# Fitting a helical minibinder to a nuclear transport factor 2 family protein

A surface that mixes nonpolar side chains, charges and exposed backbone poses a chemical problem: a binder must cover the greasy parts while compensating the polar groups for the water they lose. Here that surface belongs to a bacterial nuclear transport factor 2 family protein.

Target sequence: MNKENLVPRVIQYFQKIDAGDSSYLDLFSEDVDFYFPKFGQAKGKSALVEFGNRIGSSLSSIWHDIEGFQITTSGNKVIVEGQEGGVMSDGTPWPDNKLSTGRFCSVFEFNEELISRMYVYVDPDFPSRDLERIAVLAEEK

Starting minibinder, 67 residues: SEVEKLQERFREAQREYARLRQELKSADGDEREELEEQIARVYRLIGRLMRELEQAEEEERARRRRQ

Folding the sequences together gives this model.
Amino acid sequence: MNKENLVPRVIQYFQKIDAGDSSYLDLFSEDVDFYFPKFGQAKGKSALVEFGNRIGSSLSSIWHDIEGFQITTSGNKVIVEGQEGGVMSDGTPWPDNKLSTGRFCSVFEFNEELISRMYVYVDPDFPSRDLERIAVLAEEK
Amino acid sequence: SEVEKLQERFREAQREYARLRQELKSADGDEREELEEQIARVYRLIGRLMRELEQAEEEERARRRRQ
């Protein structure tokens, strides 16, 4: 229970994701509890593999602004607020910093030194193509 | 505008990062080391441009509010 090691492990997760390094799976417990919007909640490393395959098919690259993270710790939890972006498989880069900002929040929980829960709170419409909803807000003159 | 110029640089950096990552998959030896250095620089550039874009957007909104 060395809680000083939890933040470095979370940082490793994002580094491995951005590098396309599949060994990120080694950071998780076998029964990890995972949530991502639209994908839903699921358990086990097989859920992470499934998620990675689905997201990977839609993205050419992904990155996280790790130096800009705001990190909060509480007990066995690490909460990350930050920004991310990438290039979609069709070549579209996101965010555009008008309709989409890449803002996200991820909450990690640890059992010993392994991630036992990772819940991601992000707009899954990365390039913000839901213009009807956003246009209502932006049309205020 | 400043925002438009920054967005162009940001998009270019993101595409360059994606390209370099693709090249790294088949690189070895000195070529791999050189690519890793380039990737690290572009990775840092992306983060810097993101933060500059946020500031430029806020400055533009502030100007509009004063008009």

All structures and binding outcomes here are computed rather than measured. Each round alters the template, meaning the best design so far, and is compared with it.

## Round 1

For Q to M at position 14, the predicted binding outlook is negative. A flexible thioether replaces a polar amide in the binder's first helix. Neither design docks reliably, so contacts cannot explain the result.

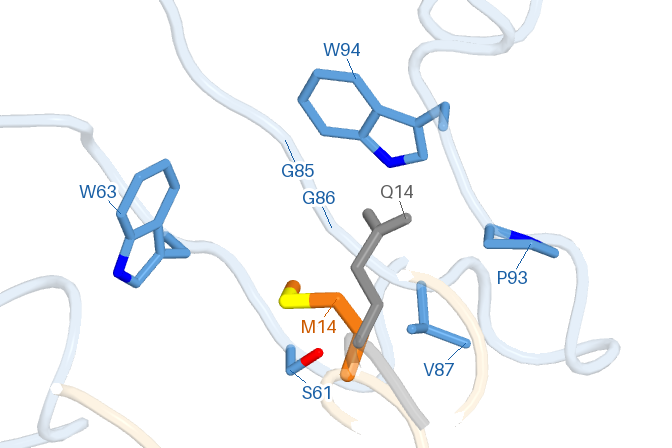
Binder Q to M at position 14, with the old side chain gray, the new one orange, and target residues including W63, G86 and P93 blue. Each close-up shows one of several predicted models, with close polar atoms joined by dashes; a bond that most other predictions lack is treated as absent in the text.

## Round 2

The predicted affinity class for F to Y at position 10, R to W at position 15 and A to M at position 18 is compromised. These first-helix substitutions add bulk and remove a charge, but yield no dependable pose.

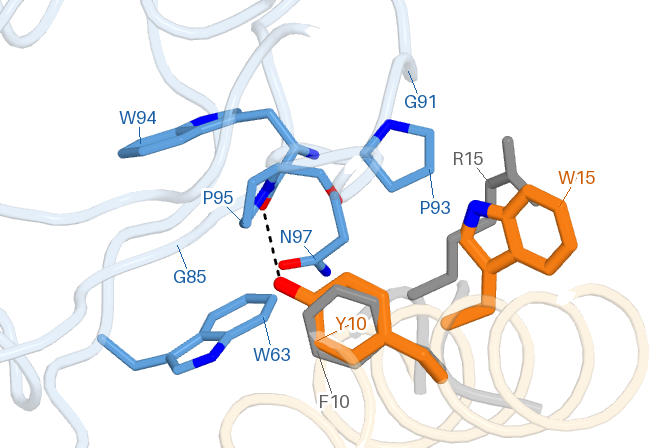
Binder F to Y at position 10 and R to W at position 15, with target W63, P93 and P95.

## Round 3

For Y to Q at position 17, R to Q at position 51 and E to R at position 54, the computed binding verdict is worsened. The first helix loses a ring and the second has its charges rearranged. Placement remains uncertain.

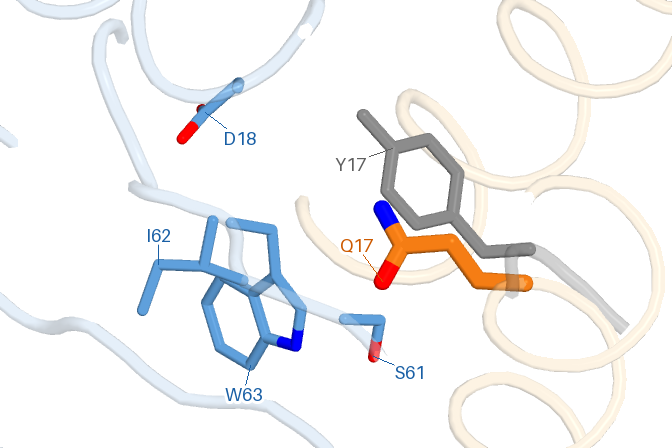
Binder Y to Q at position 17, with target D18, S61 and W63.

## Round 4

In the modelled complex, the variant with E to H at position 54 binds less favorably than the template. An imidazole replaces a second-helix acid, with no trustworthy contacts to interpret.

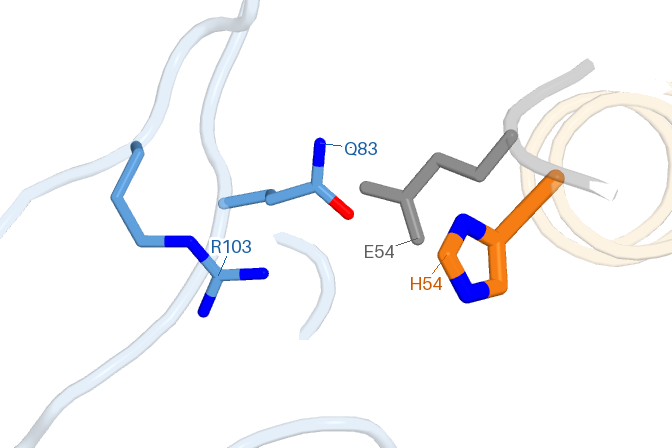
Binder E to H at position 54, with target Q83 and R103.

## Round 5

There is reason to expect that R to W at position 21 makes binding weaker. Trading a first-helix charge for a large ring leaves the docking unresolved.

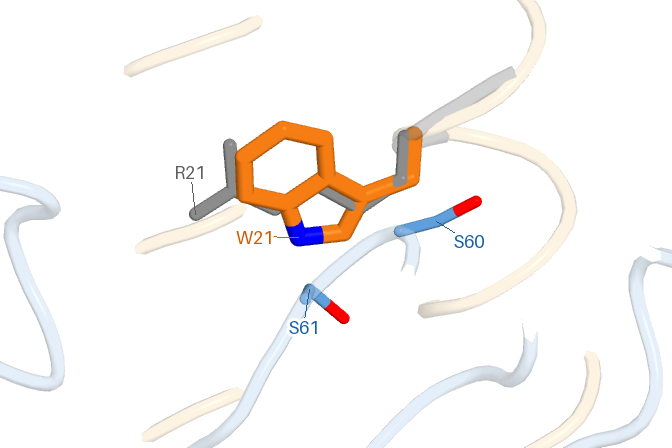
Binder R to W at position 21, with target S60 and S61 and the old binder overlaid on the new pose.

## Round 6

For G to D at position 47, the predicted binding outlook is negative. The second helix gains a carboxylate where it had no side chain, but without a settled pose the cause stays open.

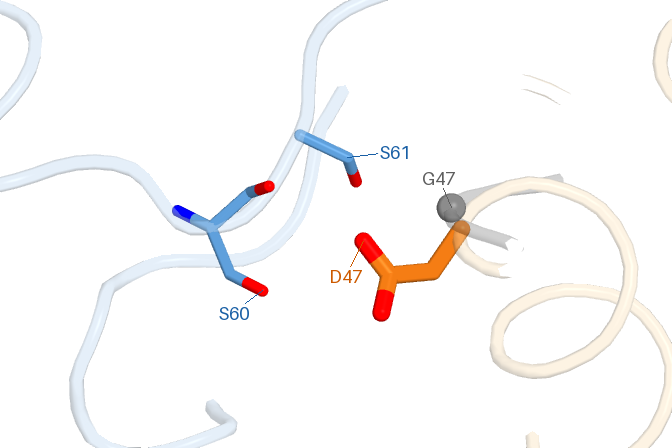
Binder G to D at position 47, with target S60 and S61 and the old binder overlaid on the new pose.

## Round 7

The predicted affinity class for Q to H at position 14, Y to R at position 17 and I to Q at position 46 is compromised. Both helices give up hydrophobic side chains, and no credible interface emerges.

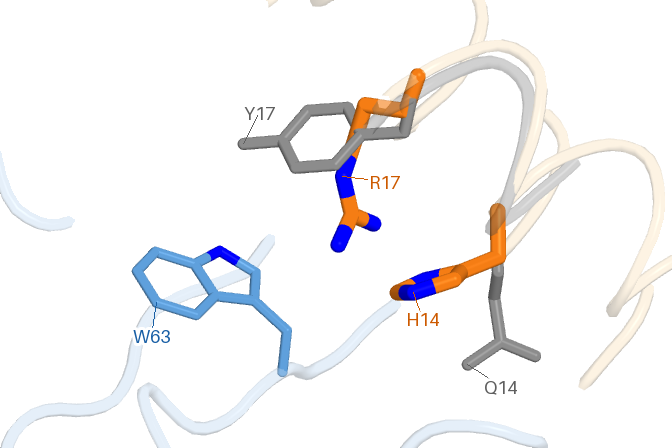
Binder Q to H at position 14 and Y to R at position 17, with target W63 and the old binder overlaid on the new pose.

## Round 8

For F to L at position 10, Q to M at position 14 and E to N at position 54, the computed binding verdict is worsened. Docking is again too uncertain to interpret, and the starting design remains the template.

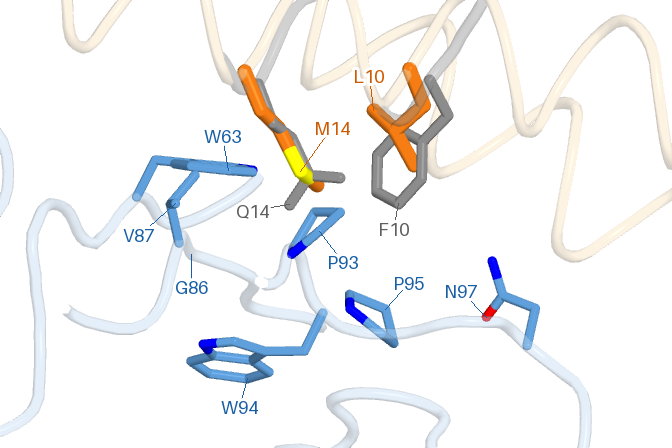
Binder Q to M at position 14 and F to L at position 10, with target W63, P93 and P95.

## Round 9

In the modelled complex, the variant with R to K at position 11 binds more favorably and becomes the template. A well-defined pose now appears. The shorter lysine keeps the positive charge on the first helix and only grazes target P93, too little contact to explain the gain.

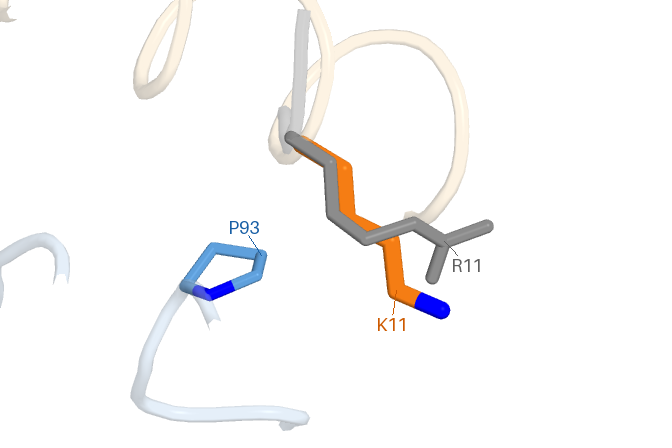
Binder R to K at position 11, with target P93.

## Round 10

There is reason to expect that Q to N at position 7, F to A at position 10 and R to F at position 21 together make binding much weaker. In the template, binder Q7 hydrogen-bonds to the backbone of target D96, binder F10 rests against target W63 and P95, and binder R21 touches target A19 and bonds to its backbone. The variant loses its defined pose, plausibly because several supports change at once.

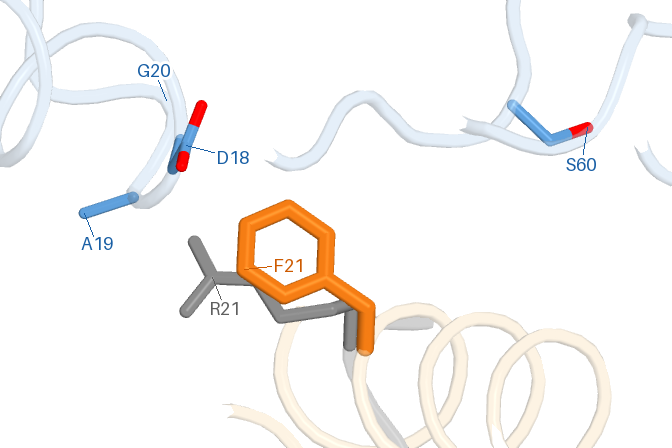
Binder R to F at position 21, with target D18, A19 and G20.

## Round 11

For Q to R at position 7, Q to M at position 14 and R to L at position 15, the predicted binding outlook is strongly positive. All three enter the template.

At binder position 7, the backbone hydrogen bond moves from target D96 to N97, and arginine lies along target N97 and K98. Binder Q14 touches target W63 and P93 and bonds to the backbone of G86 and W94, whereas methionine covers target W63, G85 and G86. Binder L15 keeps the contact with target P93 and adds V87. Elsewhere, binder M50 leaves target P95, and binder E54 loses its salt bridge to target R103.

Broader nonpolar burial may outweigh the lost polar bonds, but no single substitution can take the credit. Methionine alone is unfavorable in round 1, so any benefit from it appears to depend on context.

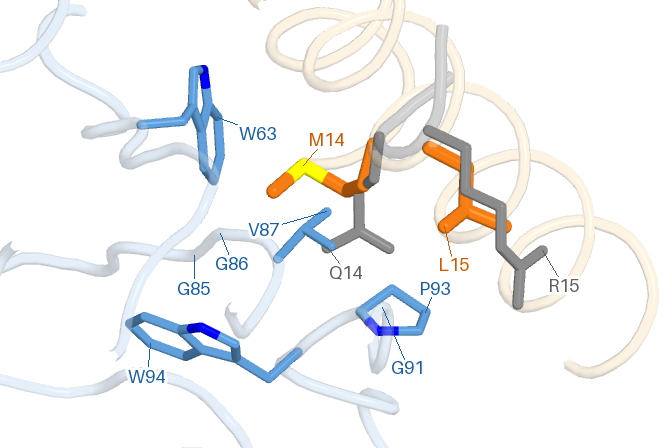
Binder Q to M at position 14 and R to L at position 15, with target W63, V87 and P93.

## Round 12

The predicted affinity class for Y to H at position 43 is improved, and histidine joins the template. From the second helix, either ring contacts target W63 and hydrogen-bonds to target D18 and the H64 backbone. Histidine gives up packing against target D18 but adds a backbone hydrogen bond with target W63.

Binder M14 also gains target P93, and binder Y17 reaches target W63 as binder F10 leaves it. The smaller ring may let the helices seat more snugly.

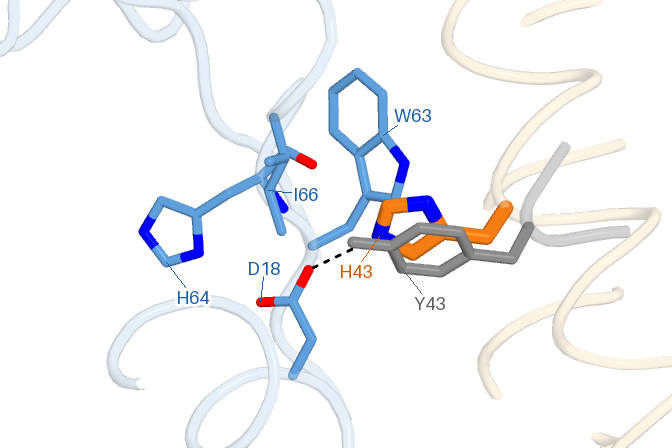
Binder Y to H at position 43, with target D18, W63 and H64.

## Round 13

For R to E at position 21, the computed binding verdict is greatly worsened. Glutamate cannot donate arginine's hydrogen bond to the backbone of target A19, and nearby target D18 may repel it. It meets target S61 instead, and the pose shifts. Binder F10 and M14 find new contacts, but binder R7, K11 and M14 lose their packing against target N97, P93 and W63, respectively.

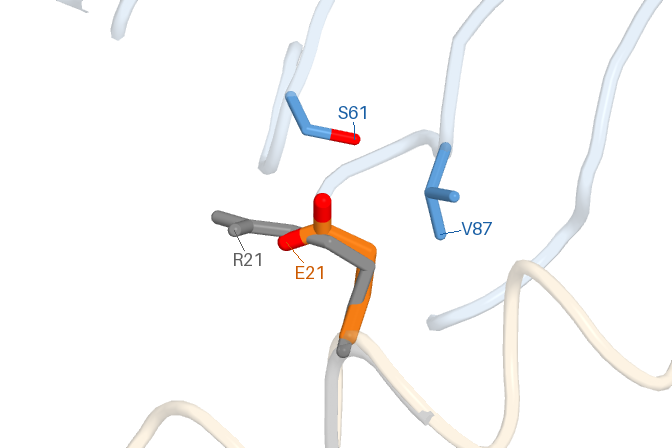
Binder R to E at position 21, with target S61 and V87 and the old binder overlaid on the new pose.

## Round 14

In the modelled complex, the variant with M to I at position 14 binds less favorably than the template. Isoleucine still covers target W63, G85 and G86 but misses P93. Binder F10 regains target W63, while binder Y17 loses target S61. A branched side chain may lack the reach to span this patch.

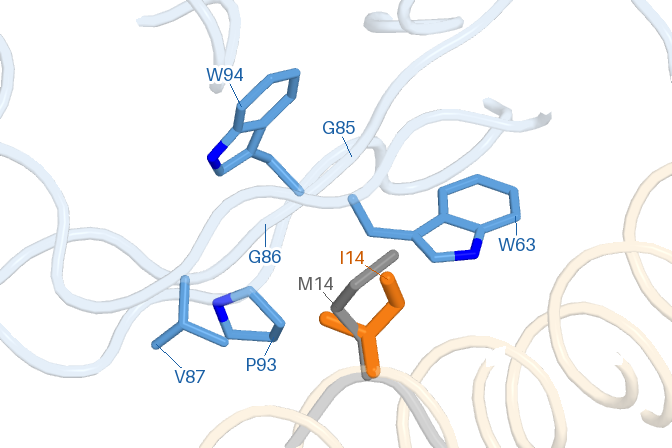
Binder M to I at position 14, with target W63, G85, G86 and P93.

## Round 15

There is reason to expect that R to T at position 7 makes binding much weaker. Threonine only brushes target D96 and N97, and seems too short to reproduce arginine's hydrogen bond and packing along that loop. Binder M14 also loses target P93, although binder M50 regains target P95.

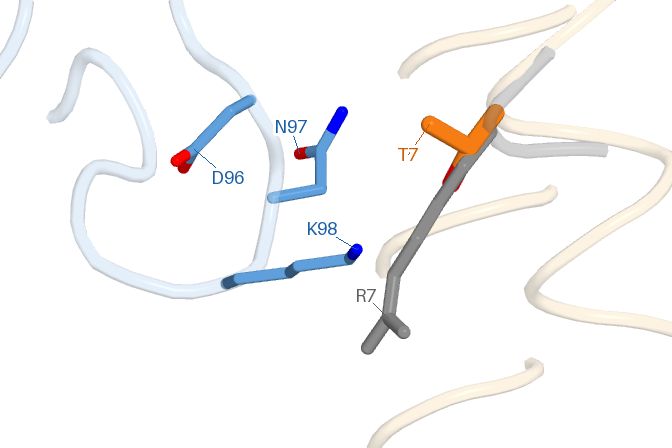
Binder R to T at position 7, with target D96, N97 and K98.

## Round 16

For F to Y at position 10, R to K at position 21 and L to F at position 53, the predicted binding outlook is negative. Binder positions 10 and 53 keep their respective partners, target P95 and N97. Lysine leaves target A19 and bonds to the D18 backbone instead. Binder R7 trades packing against target N97 for a bond to the D96 backbone, and binder M50 loses target Q83. The cost cannot be assigned to one substitution.

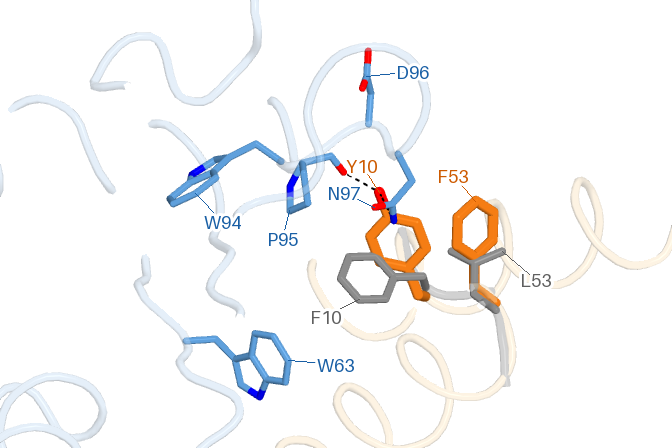
Binder F to Y at position 10 and L to F at position 53, with target P95 and N97.

## Round 17

The predicted affinity class for I to Q at position 46 is compromised. Both side chains touch target W63 from the second helix, but binder M14 now leaves target W63, G85 and G86 for W94, while binder F10 gains target W63. Isoleucine may organize a nonpolar cluster that an amide unsettles.

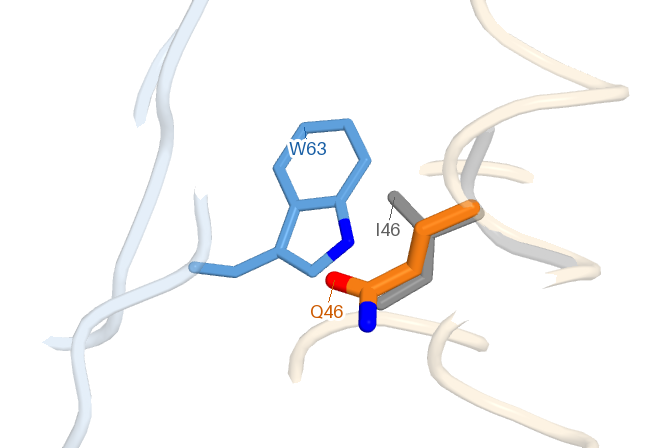
Binder I to Q at position 46, with target W63.

## Round 18

For F to L at position 10, Y to F at position 17 and M to Q at position 50, the computed binding verdict is greatly worsened. In the template, binder F10 meets target P95, binder M50 meets target W63 and Q83, and binder Y17 lies against target S61 and W63 while bonding to the D18 backbone. The variant cannot be placed reliably. Losing the tyrosine hydroxyl and some nonpolar surface could both contribute.

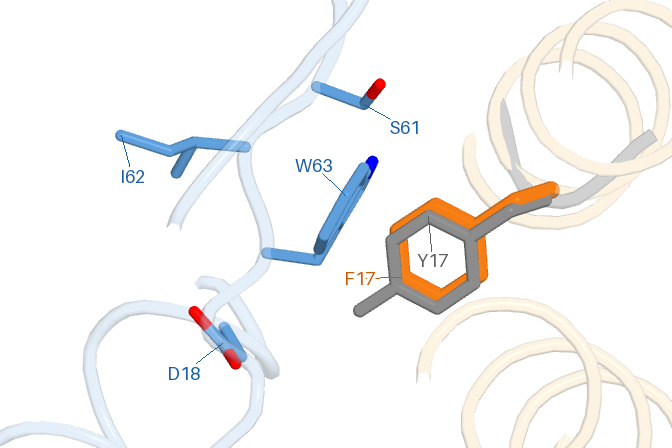
Binder Y to F at position 17, with target D18, S61 and W63.

## What the target wants from a binder

The best design comes from round 12 and is predicted to bind far better than the start, with a confidently modelled interface. Its new residues are R7, K11, M14, L15 and H43.

Final sequence: SEVEKLRERFKEAMLEYARLRQELKSADGDEREELEEQIARVHRLIGRLMRELEQAEEEERARRRRQ

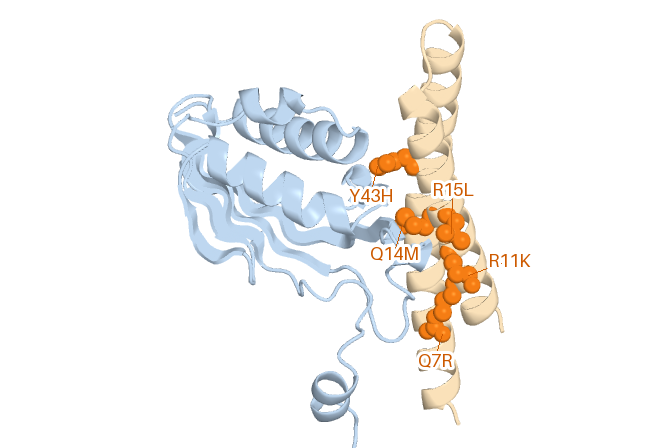
The final complex, with the target pale blue, the binder pale orange, and side chains that differ from the start as orange spheres.

The predictions favor surrounding target W63 from both helices, using binder M14, Y17, H43, I46 and M50. In this setting they prefer flexible methionine to isoleucine at position 14, compact histidine to tyrosine at 43, and nonpolar isoleucine to glutamine at 46. Binder F10, L15 and A18 extend the nonpolar cover across target V87, P93 and P95. Lysine is preferred to arginine at binder position 11, for reasons the contacts leave unclear.

Around that core, the predictions favor long hydrogen-bond donors, with binder R7 and R21 reaching the backbone of target N97 and A19, respectively. Binder R51 pairs with target D65 and E67, though its contribution is never isolated. The clearest things to avoid, by these predictions, are a short side chain such as threonine at position 7, an acid at position 21, and the removal of several interface supports at once.